# Recognizing a cofactor biosynthesis domain with a minibinder

The target is an archaeal protein containing a dinitrogenase iron-molybdenum cofactor biosynthesis domain.

Target sequence: MTGDKGRVAISATGASIEGEMDHHFGRCRCFAIAEGEHMLTIENTARDASEGAGVKAAQLMIDNRVDVVITGSLGPKASQVLEEAGIRSFVGISGKVADVLERYRKGRLEASSGDSRDRDVQRKDRDDSLRTH

The binder is an 88-residue miniprotein.

Starting sequence: QRLEIEFLGDIGRLRFRTKKGNTIVYEVPLGVVSKEDQERFYRRMEALARKAEANPDEDAEELIREIEELFEEISEFIRELRRERRRQ

Folding the sequences together gives this model.
Amino acid sequence: MTGDKGRVAISATGASIEGEMDHHFGRCRCFAIAEGEHMLTIENTARDASEGAGVKAAQLMIDNRVDVVITGSLGPKASQVLEEAGIRSFVGISGKVADVLERYRKGRLEASSGDSRDRDVQRKDRDDSLRTH
Amino acid sequence: QRLEIEFLGDIGRLRFRTKKGNTIVYEVPLGVVSKEDQERFYRRMEALARKAEANPDEDAEELIREIEELFEEISEFIRELRRERRRQ
């Protein structure tokens, strides 16, 4: 398995690789999907779901043949769907999309088993109504 | 359905808006290849745009497949170009 054949999806705020990650897997605006030297950015159609946005976003990853997901926050049901599909996930990650992708490809991305919720609880602008993913 | 082609500094971009209103944006660092190769790849993107315009009611799946095949080809071309430069 070569490292440049996989599809790596990063939850993102917009189409530009120069942009920022979006924190919430199920409610992010877009997914930036990198493969080799090119990228495609798709809108997150699960974002508007009344329920189960995380699970629907995980299905979107399956439908787009994603091998790796990199995001800030990932709910347990979405995590289970990704795992059952053989999709690796890196959680607790933040920063610019381009920087995160480079760190992943160089093997320098630190997957956090830790709970990013502690940091989010202390932020003023956190969307309290959407934290249940 | 529409394809819009842009060259933004060093990035070649193709924006595809489906009939359902969804947008897919494809990007590749096209500035690293020669101007001659840039022109060849742009002509192929333009051919896809003309095909989409000629068939506005056609299902997007085949067009998406063709776009992905093109971008995979460009990606591999760039990858080989960068490998060759490291050897020299």

The site centers on a target strand running from His38 to Glu43, preceded by a loop bearing Glu37, with Arg7, Ala15, Glu35 and Arg65 nearby. The binder's third strand pairs with it through backbone hydrogen bonds, from binder Val25 to target Thr41 and from binder Glu27 to target Met39. The binder's second helix lies over target Glu37 and His38.

Nothing here has been assayed: all structures and effects on binding are model predictions. Each step changes the baseline, the best design so far, which is initially the starting sequence.

## Step 1: E27I/R79L

When E27I/R79L is introduced, predicted binding is greatly weakened. Binder Glu27 pairs with target Met39 through its backbone, while binder Arg79 only grazes target Asp4 and Glu37. Both changes put hydrocarbon in place of charge, which may suit these polar surroundings poorly, but the variant has no reliable docked structure to confirm this.

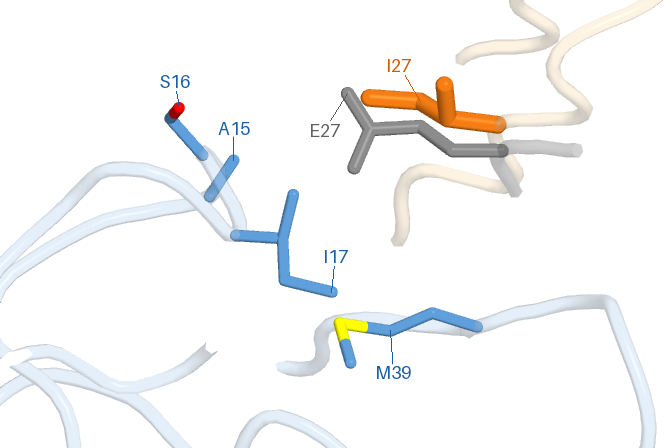
E27I on the earlier pose near target Ser16, Ile17 and Met39, with the old side chain gray, the new one orange and target residues blue. Here and below, any dashes link polar atoms that lie close in one sampled model; the text goes by what most predictions agree on, which may be fewer bonds.

## Step 2: F71Y/E72D

For F71Y/E72D, the computed result is a large loss relative to the baseline. Binder Phe71 rests against target His38, and tyrosine adds a hydroxyl that may be hard to accommodate there. Aspartate at 72 retains the negative charge that faces target Glu35. The model cannot place this variant with confidence, and neither change can be blamed alone.

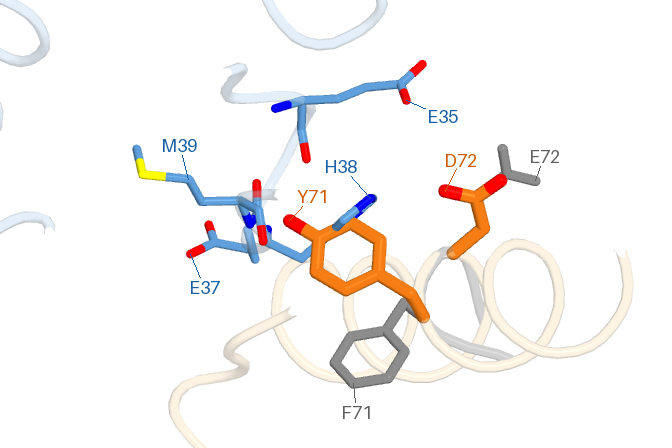
F71Y/E72D on the earlier pose, near target Glu35, Glu37 and His38.

## Step 3: P29Y/E72K

The model suggests that P29Y/E72K leaves affinity about where it was. Binder Pro29 skims target Glu37, whereas Tyr29 leans on target Ile17. Lys72 removes the like-charge pairing with target Glu35 but forms no salt bridge, merely brushing target His38. These favorable-looking adjustments bring no net gain, and the baseline stands.

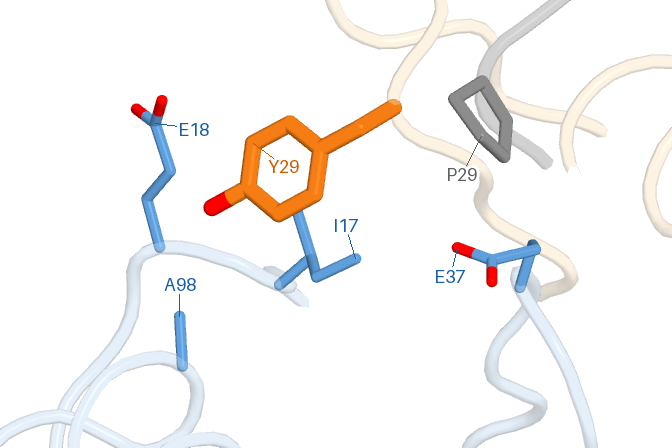
P29Y with target Ile17, Glu18 and Glu37.

## Step 4: V25L/E68G/R79L

Against the target, V25L/E68G/R79L is predicted to perform far worse than the baseline, and no dependable pose emerges. Binder Val25 sits against target Ala15, and leucine is less inclined to form a strand. Gly68 gives up a salt bridge to target Arg7 and may loosen the helix. Leu79 again removes a positive charge near target Asp4 and Glu37.

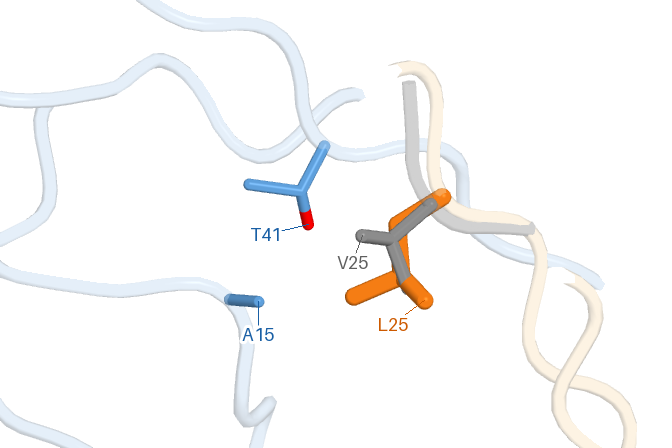
V25L on the earlier pose, beside target Ala15 and Thr41.

## Step 5: S75R/R79N/R82Y

With S75R/R79N/R82Y, predicted binding deteriorates sharply. The changes concern target Glu37: binder Ser75 hydrogen-bonds to its backbone, Arg82 forms a salt bridge with its side chain, and Arg79 lies at its fringe. The variant's placement is uncertain, but arginine plausibly overfills the serine's space, and tyrosine cannot replace the charge at 82.

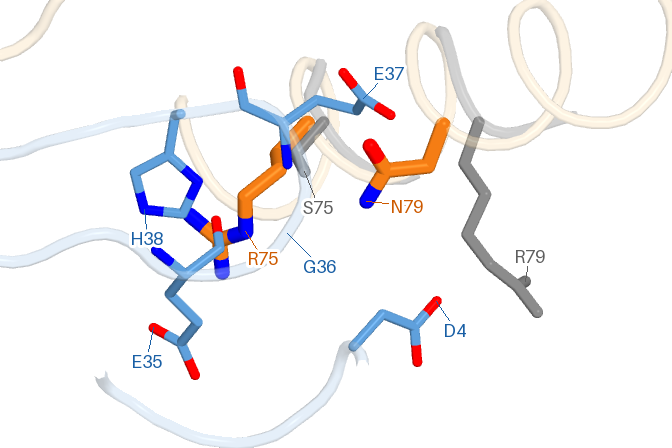
S75R and R79N on the earlier pose, near target Asp4, Glu37 and His38.

## Step 6: Y26W/E72R

The Y26W/E72R variant is predicted to outperform the baseline and takes its place. Binder Trp26 covers target Leu40, as tyrosine does, with a larger ring. Arg72 turns the repulsion from target Glu35 into a salt bridge, although it also approaches target Arg7 and Arg65. The bridge from binder Glu68 to target Arg7 lapses, as does the contact of binder Ile24 with target Ile42. Since lysine at 72 forms no bridge, arginine's reach may matter, but tryptophan could share the credit.

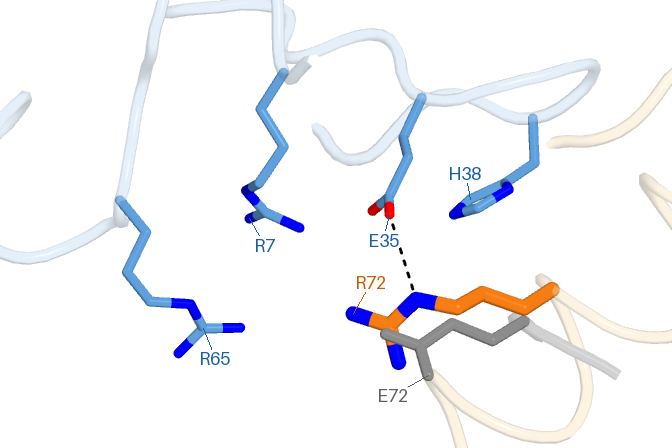
E72R among target Arg7, Glu35, His38 and Arg65.

## Step 7: W26Y/F71K/R72H

Introducing W26Y/F71K/R72H weakens predicted binding severely. The restored binder Tyr26 shifts from target Leu40 to His38, and His72 makes no lasting contact. Lys71 takes over the bridge to target Glu35 and still touches His38, but lies close to target Arg7. Binder Glu68 regains its salt bridge, while Ile24 leaves target Leu40 and Ser75 loses its bond to target Glu37. New polar contacts apparently do not make up for what is lost.

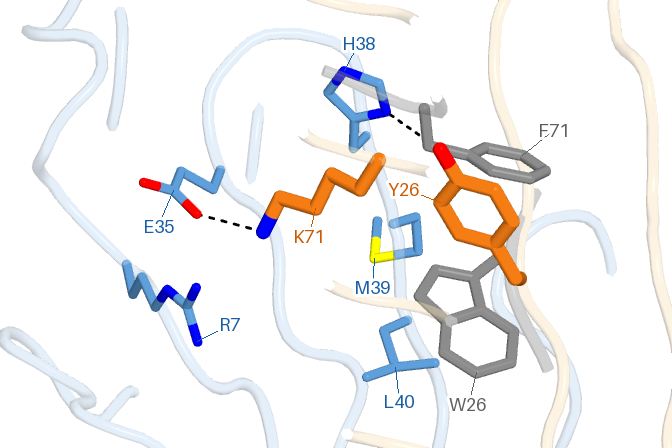
F71K and W26Y with target Arg7, Glu35, His38 and Leu40.

## Step 8: F71Y/I78L/R82Y

For F71Y/I78L/R82Y, the prediction is a heavy loss, with no trustworthy pose. Tyr71 again alters the binder ring that meets target His38. Binder Ile78 and Arg82 both lie against target Glu37, so the other changes reshape that contact and remove its salt bridge. Both tyrosines have appeared in earlier losses, though never alone.

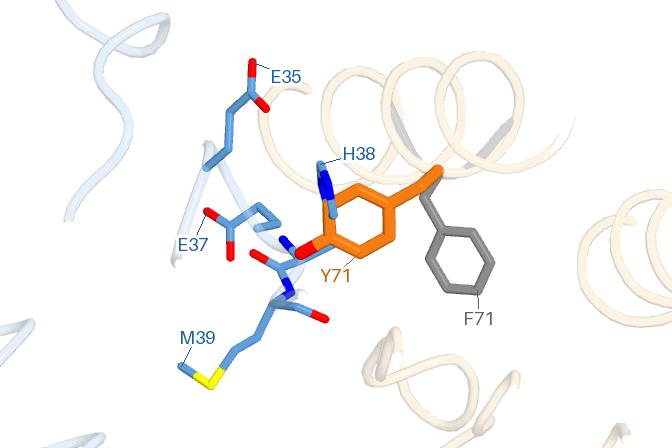
F71Y on the earlier pose, near target Glu35, Glu37 and His38.

## Step 9: E68Y/S75H/R82N

The model suggests that E68Y/S75H/R82N leaves affinity much lower than before. The binder adopts a different pose, in which His75 meets target Ile17 instead of Glu37 and Asn82 has no steady partner. Tyr68 grazes target His38 rather than Arg7 and Leu40. Losing both polar links to target Glu37 may be what lets the helix move.

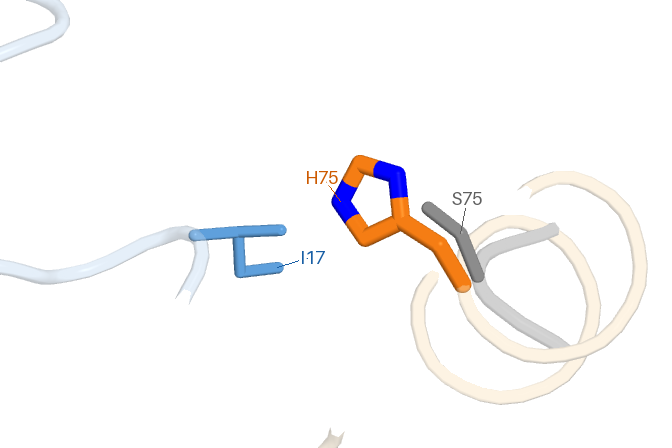
S75H near target Ile17, with the old binder laid onto the new pose.

## Step 10: F71Q/R79Y

The F71Q/R79Y variant is expected to bind far worse than the baseline, and its position on the target is unresolved. Glutamine removes the binder's aromatic contact with target His38. Tyrosine puts a bulky ring where binder Arg79 now touches target Asp4. A fourth loss involving position 71 suggests, without proving, a preference for phenylalanine.

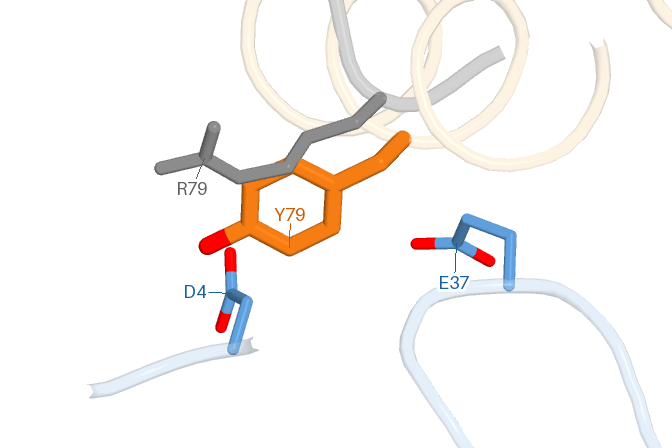
R79Y on the earlier pose, beside target Asp4 and Glu37.

## Step 11: T23V/E27D/R79A

With T23V/E27D/R79A, predicted binding improves, and this becomes the baseline. Binder Val23, like threonine, only skirts target Thr41 to Glu43. Asp27 keeps the backbone pairing with target Met39 but gives up glutamate's contacts with target Ser16 and Ile17. Ala79 leaves target Asp4 and lightly touches Glu37. The contacts do not explain the gain, though they show that the charge at 79 is dispensable in this combination.

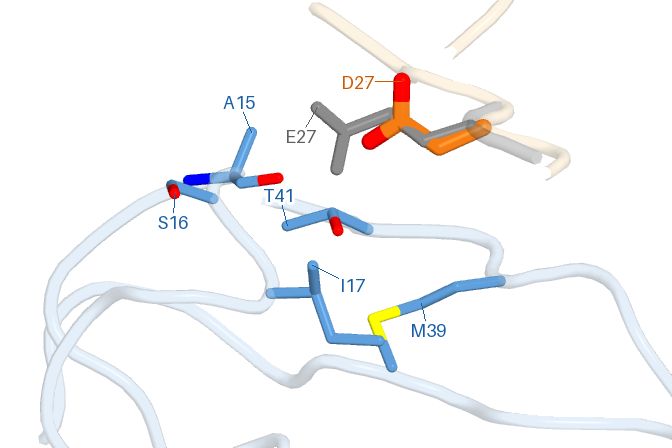
E27D with target Ser16, Ile17, Met39 and Thr41.

## Step 12: N22Q/D27E/P29R

In the model, N22Q/D27E/P29R performs like the baseline, which is retained. Binder Glu27 recovers its contacts with target Ser16 and Ile17, and Arg29 forms a salt bridge with target Glu18. Meanwhile, Gln22 loses a faint contact with target Glu43 and Thr45, and binder Arg82 lies less closely against target Glu37. Either acid seems acceptable at 27, and reaching toward target Ile17 and Glu18 again yields no net benefit.

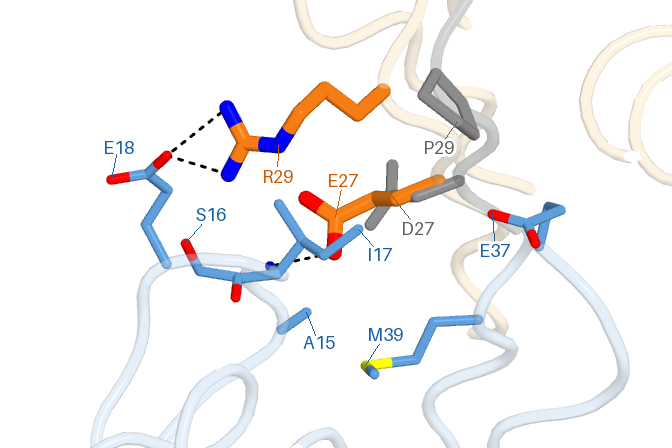
D27E and P29R with target Ser16, Ile17, Glu18 and Met39.

## Step 13: V28K/E68Y/S75N

When V28K/E68Y/S75N is introduced, computed binding falls steeply and no convincing complex forms. Binder Val28 and Ser75 both touch target His38, and their replacements bring charge and extra bulk to what is probably a tight spot. Tyr68 also removes the acid near target Arg7.

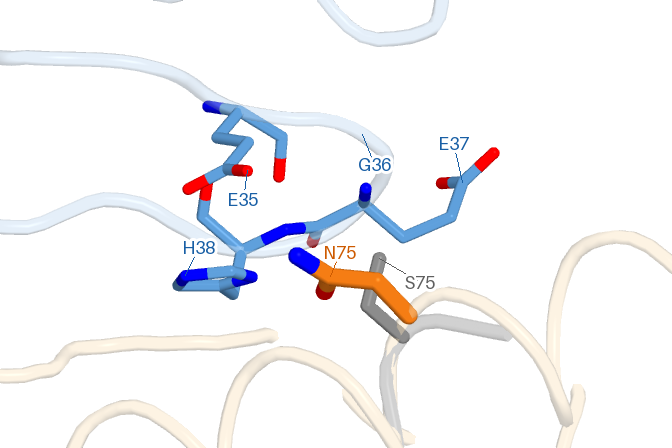
S75N on the earlier pose, near target Gly36, Glu37 and His38.

## Step 14: V28I/K51L

For V28I/K51L, the predicted result is a large loss. Binder Ile28 fails to keep valine's contact with target His38, and binder Ser75 loses its packing there too. Position 51, in the first helix, has no steady target contact before or after. One extra methylene at 28 may upset the fit, although an indirect effect of Leu51 cannot be excluded.

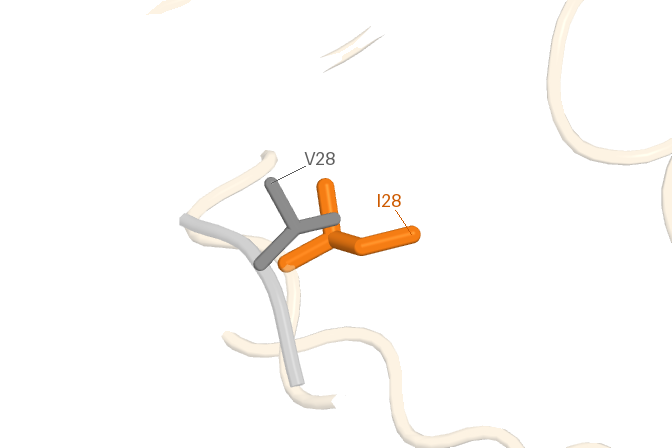
V28I with the old binder laid onto the new pose, and no target residue close enough to draw.

## Step 15: V25F/W26D/V28H

The model suggests that V25F/W26D/V28H leaves affinity far lower, and it finds no credible pose. Rings replace the two binder valines that meet target Ala15 and His38, while aspartate puts a charge where tryptophan covers target Leu40. Together they probably spoil the nonpolar fit along the paired strands.

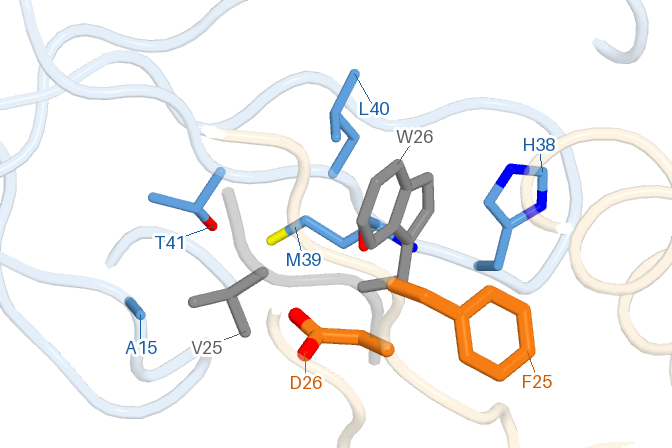
V25F and W26D on the earlier pose, near target Ala15, Leu40 and Thr41.

## Step 16: V25Y/P29K/E68Q

The V25Y/P29K/E68Q variant is predicted to perform worse than the baseline. Binder Tyr25 keeps the backbone bond to target Thr41 and lies against both Thr41 and Ala15, so a ring can fit here. Lys29 stays marginal to target Glu37, as does Gln68 to target Arg7 and Leu40. Binder Ser75 trades packing against target His38 for a bond to its backbone. These contacts offer no clear cause, though neutralizing position 68 may contribute.

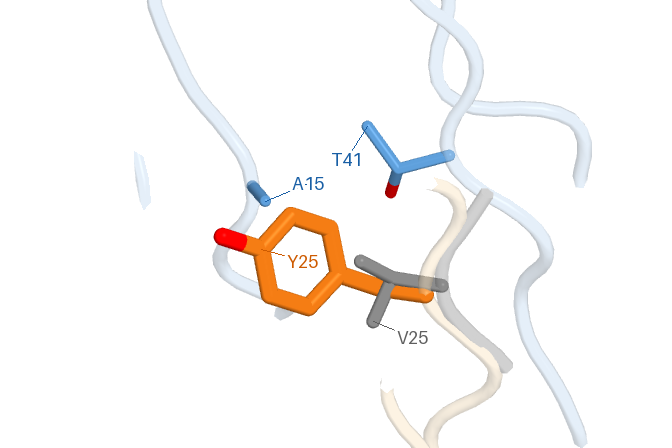
V25Y beside target Ala15 and Thr41.

## Step 17: E68D/I78Q/A79L

With E68D/I78Q/A79L, predicted binding deteriorates greatly and the pose becomes uncertain. Binder Asp68 keeps the charge near target Arg7, but with shorter reach and a lower helix propensity. Gln78 makes a nonpolar contact with target Glu37 polar, and Leu79 adds bulk beside it. Leucine at 79 has now accompanied three large losses.

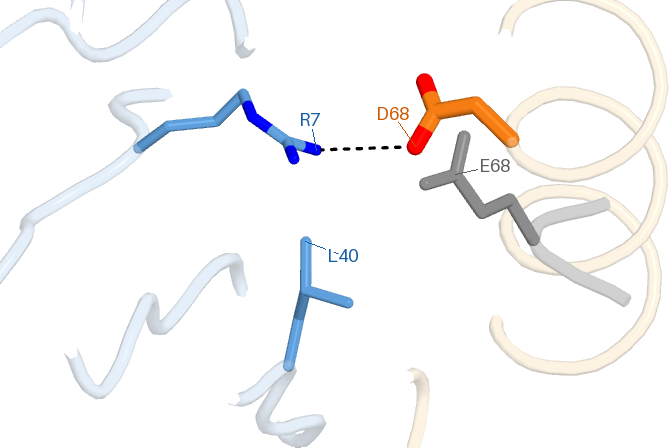
E68D with target Arg7 and Leu40.

## Step 18: G12L/I24L/I78V

The G12L/I24L/I78V variant is predicted to outperform the baseline and is adopted. Binder Leu24 reaches both target Leu40 and Ile42, where isoleucine meets only Leu40. The smaller Val78 preserves the contact with target Glu37. Binder Glu68 again bridges to target Arg7, and Arg72 settles against target Glu35. Position 12 has no steady target contact either way, but replacing glycine may stabilize the binder's second strand. The contributions cannot be separated.

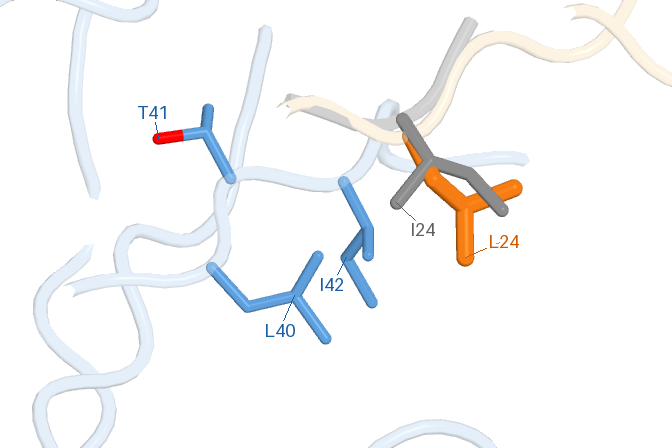
I24L with target Leu40, Thr41 and Ile42.

## The resulting design

The best design carries G12L/T23V/I24L/Y26W/E27D/E72R/I78V/R79A, accumulated in steps 6, 11 and 18. It is predicted to bind far better than the starting design, with a confidently modelled interface.

Final sequence: QRLEIEFLGDILRLRFRTKKGNVLVWDVPLGVVSKEDQERFYRRMEALARKAEANPDEDAEELIREIEELFREISEFVAELRRERRRQ

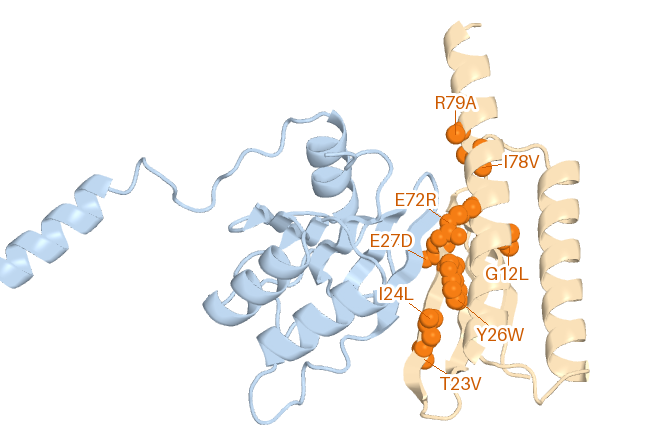
The final complex, with the target pale blue, the binder pale orange and the side chains that differ from the start as orange spheres.

## What the target asks of a binder

Every step combines changes, so preferences at single positions are inferences. The predictions favor a binder strand that pairs with target Met39 and Thr41 through the backbones of positions 27 and 25. Along it, they favor valine at 25 against target Ala15, valine at 28 against target His38, and leucine at 24 with tryptophan at 26 over the nonpolar patch of target Leu40 and Ile42. Either acid serves at 27. Binder Arg13 adds a hydrogen bond to the backbone of target Ala15.

On the helix, they favor Phe71 against target His38 and a small Ser75 that hydrogen-bonds to target Glu37 and His38. Compact, nonpolar Val78 and Ala79 flank target Glu37. Three salt bridges complete the interface: binder Glu68 with target Arg7, binder Arg72 with target Glu35, and binder Arg82 with target Glu37.

The predictions argue against enlarging binder positions 25, 28 or 75, replacing Phe71, Glu68 or Arg82, and placing leucine or tyrosine at 79. Extra contacts from position 29 bring no evident advantage. The favored design keeps a close fit around target Glu37 and His38, with nonpolar cover along the strand and complementary charges beside it.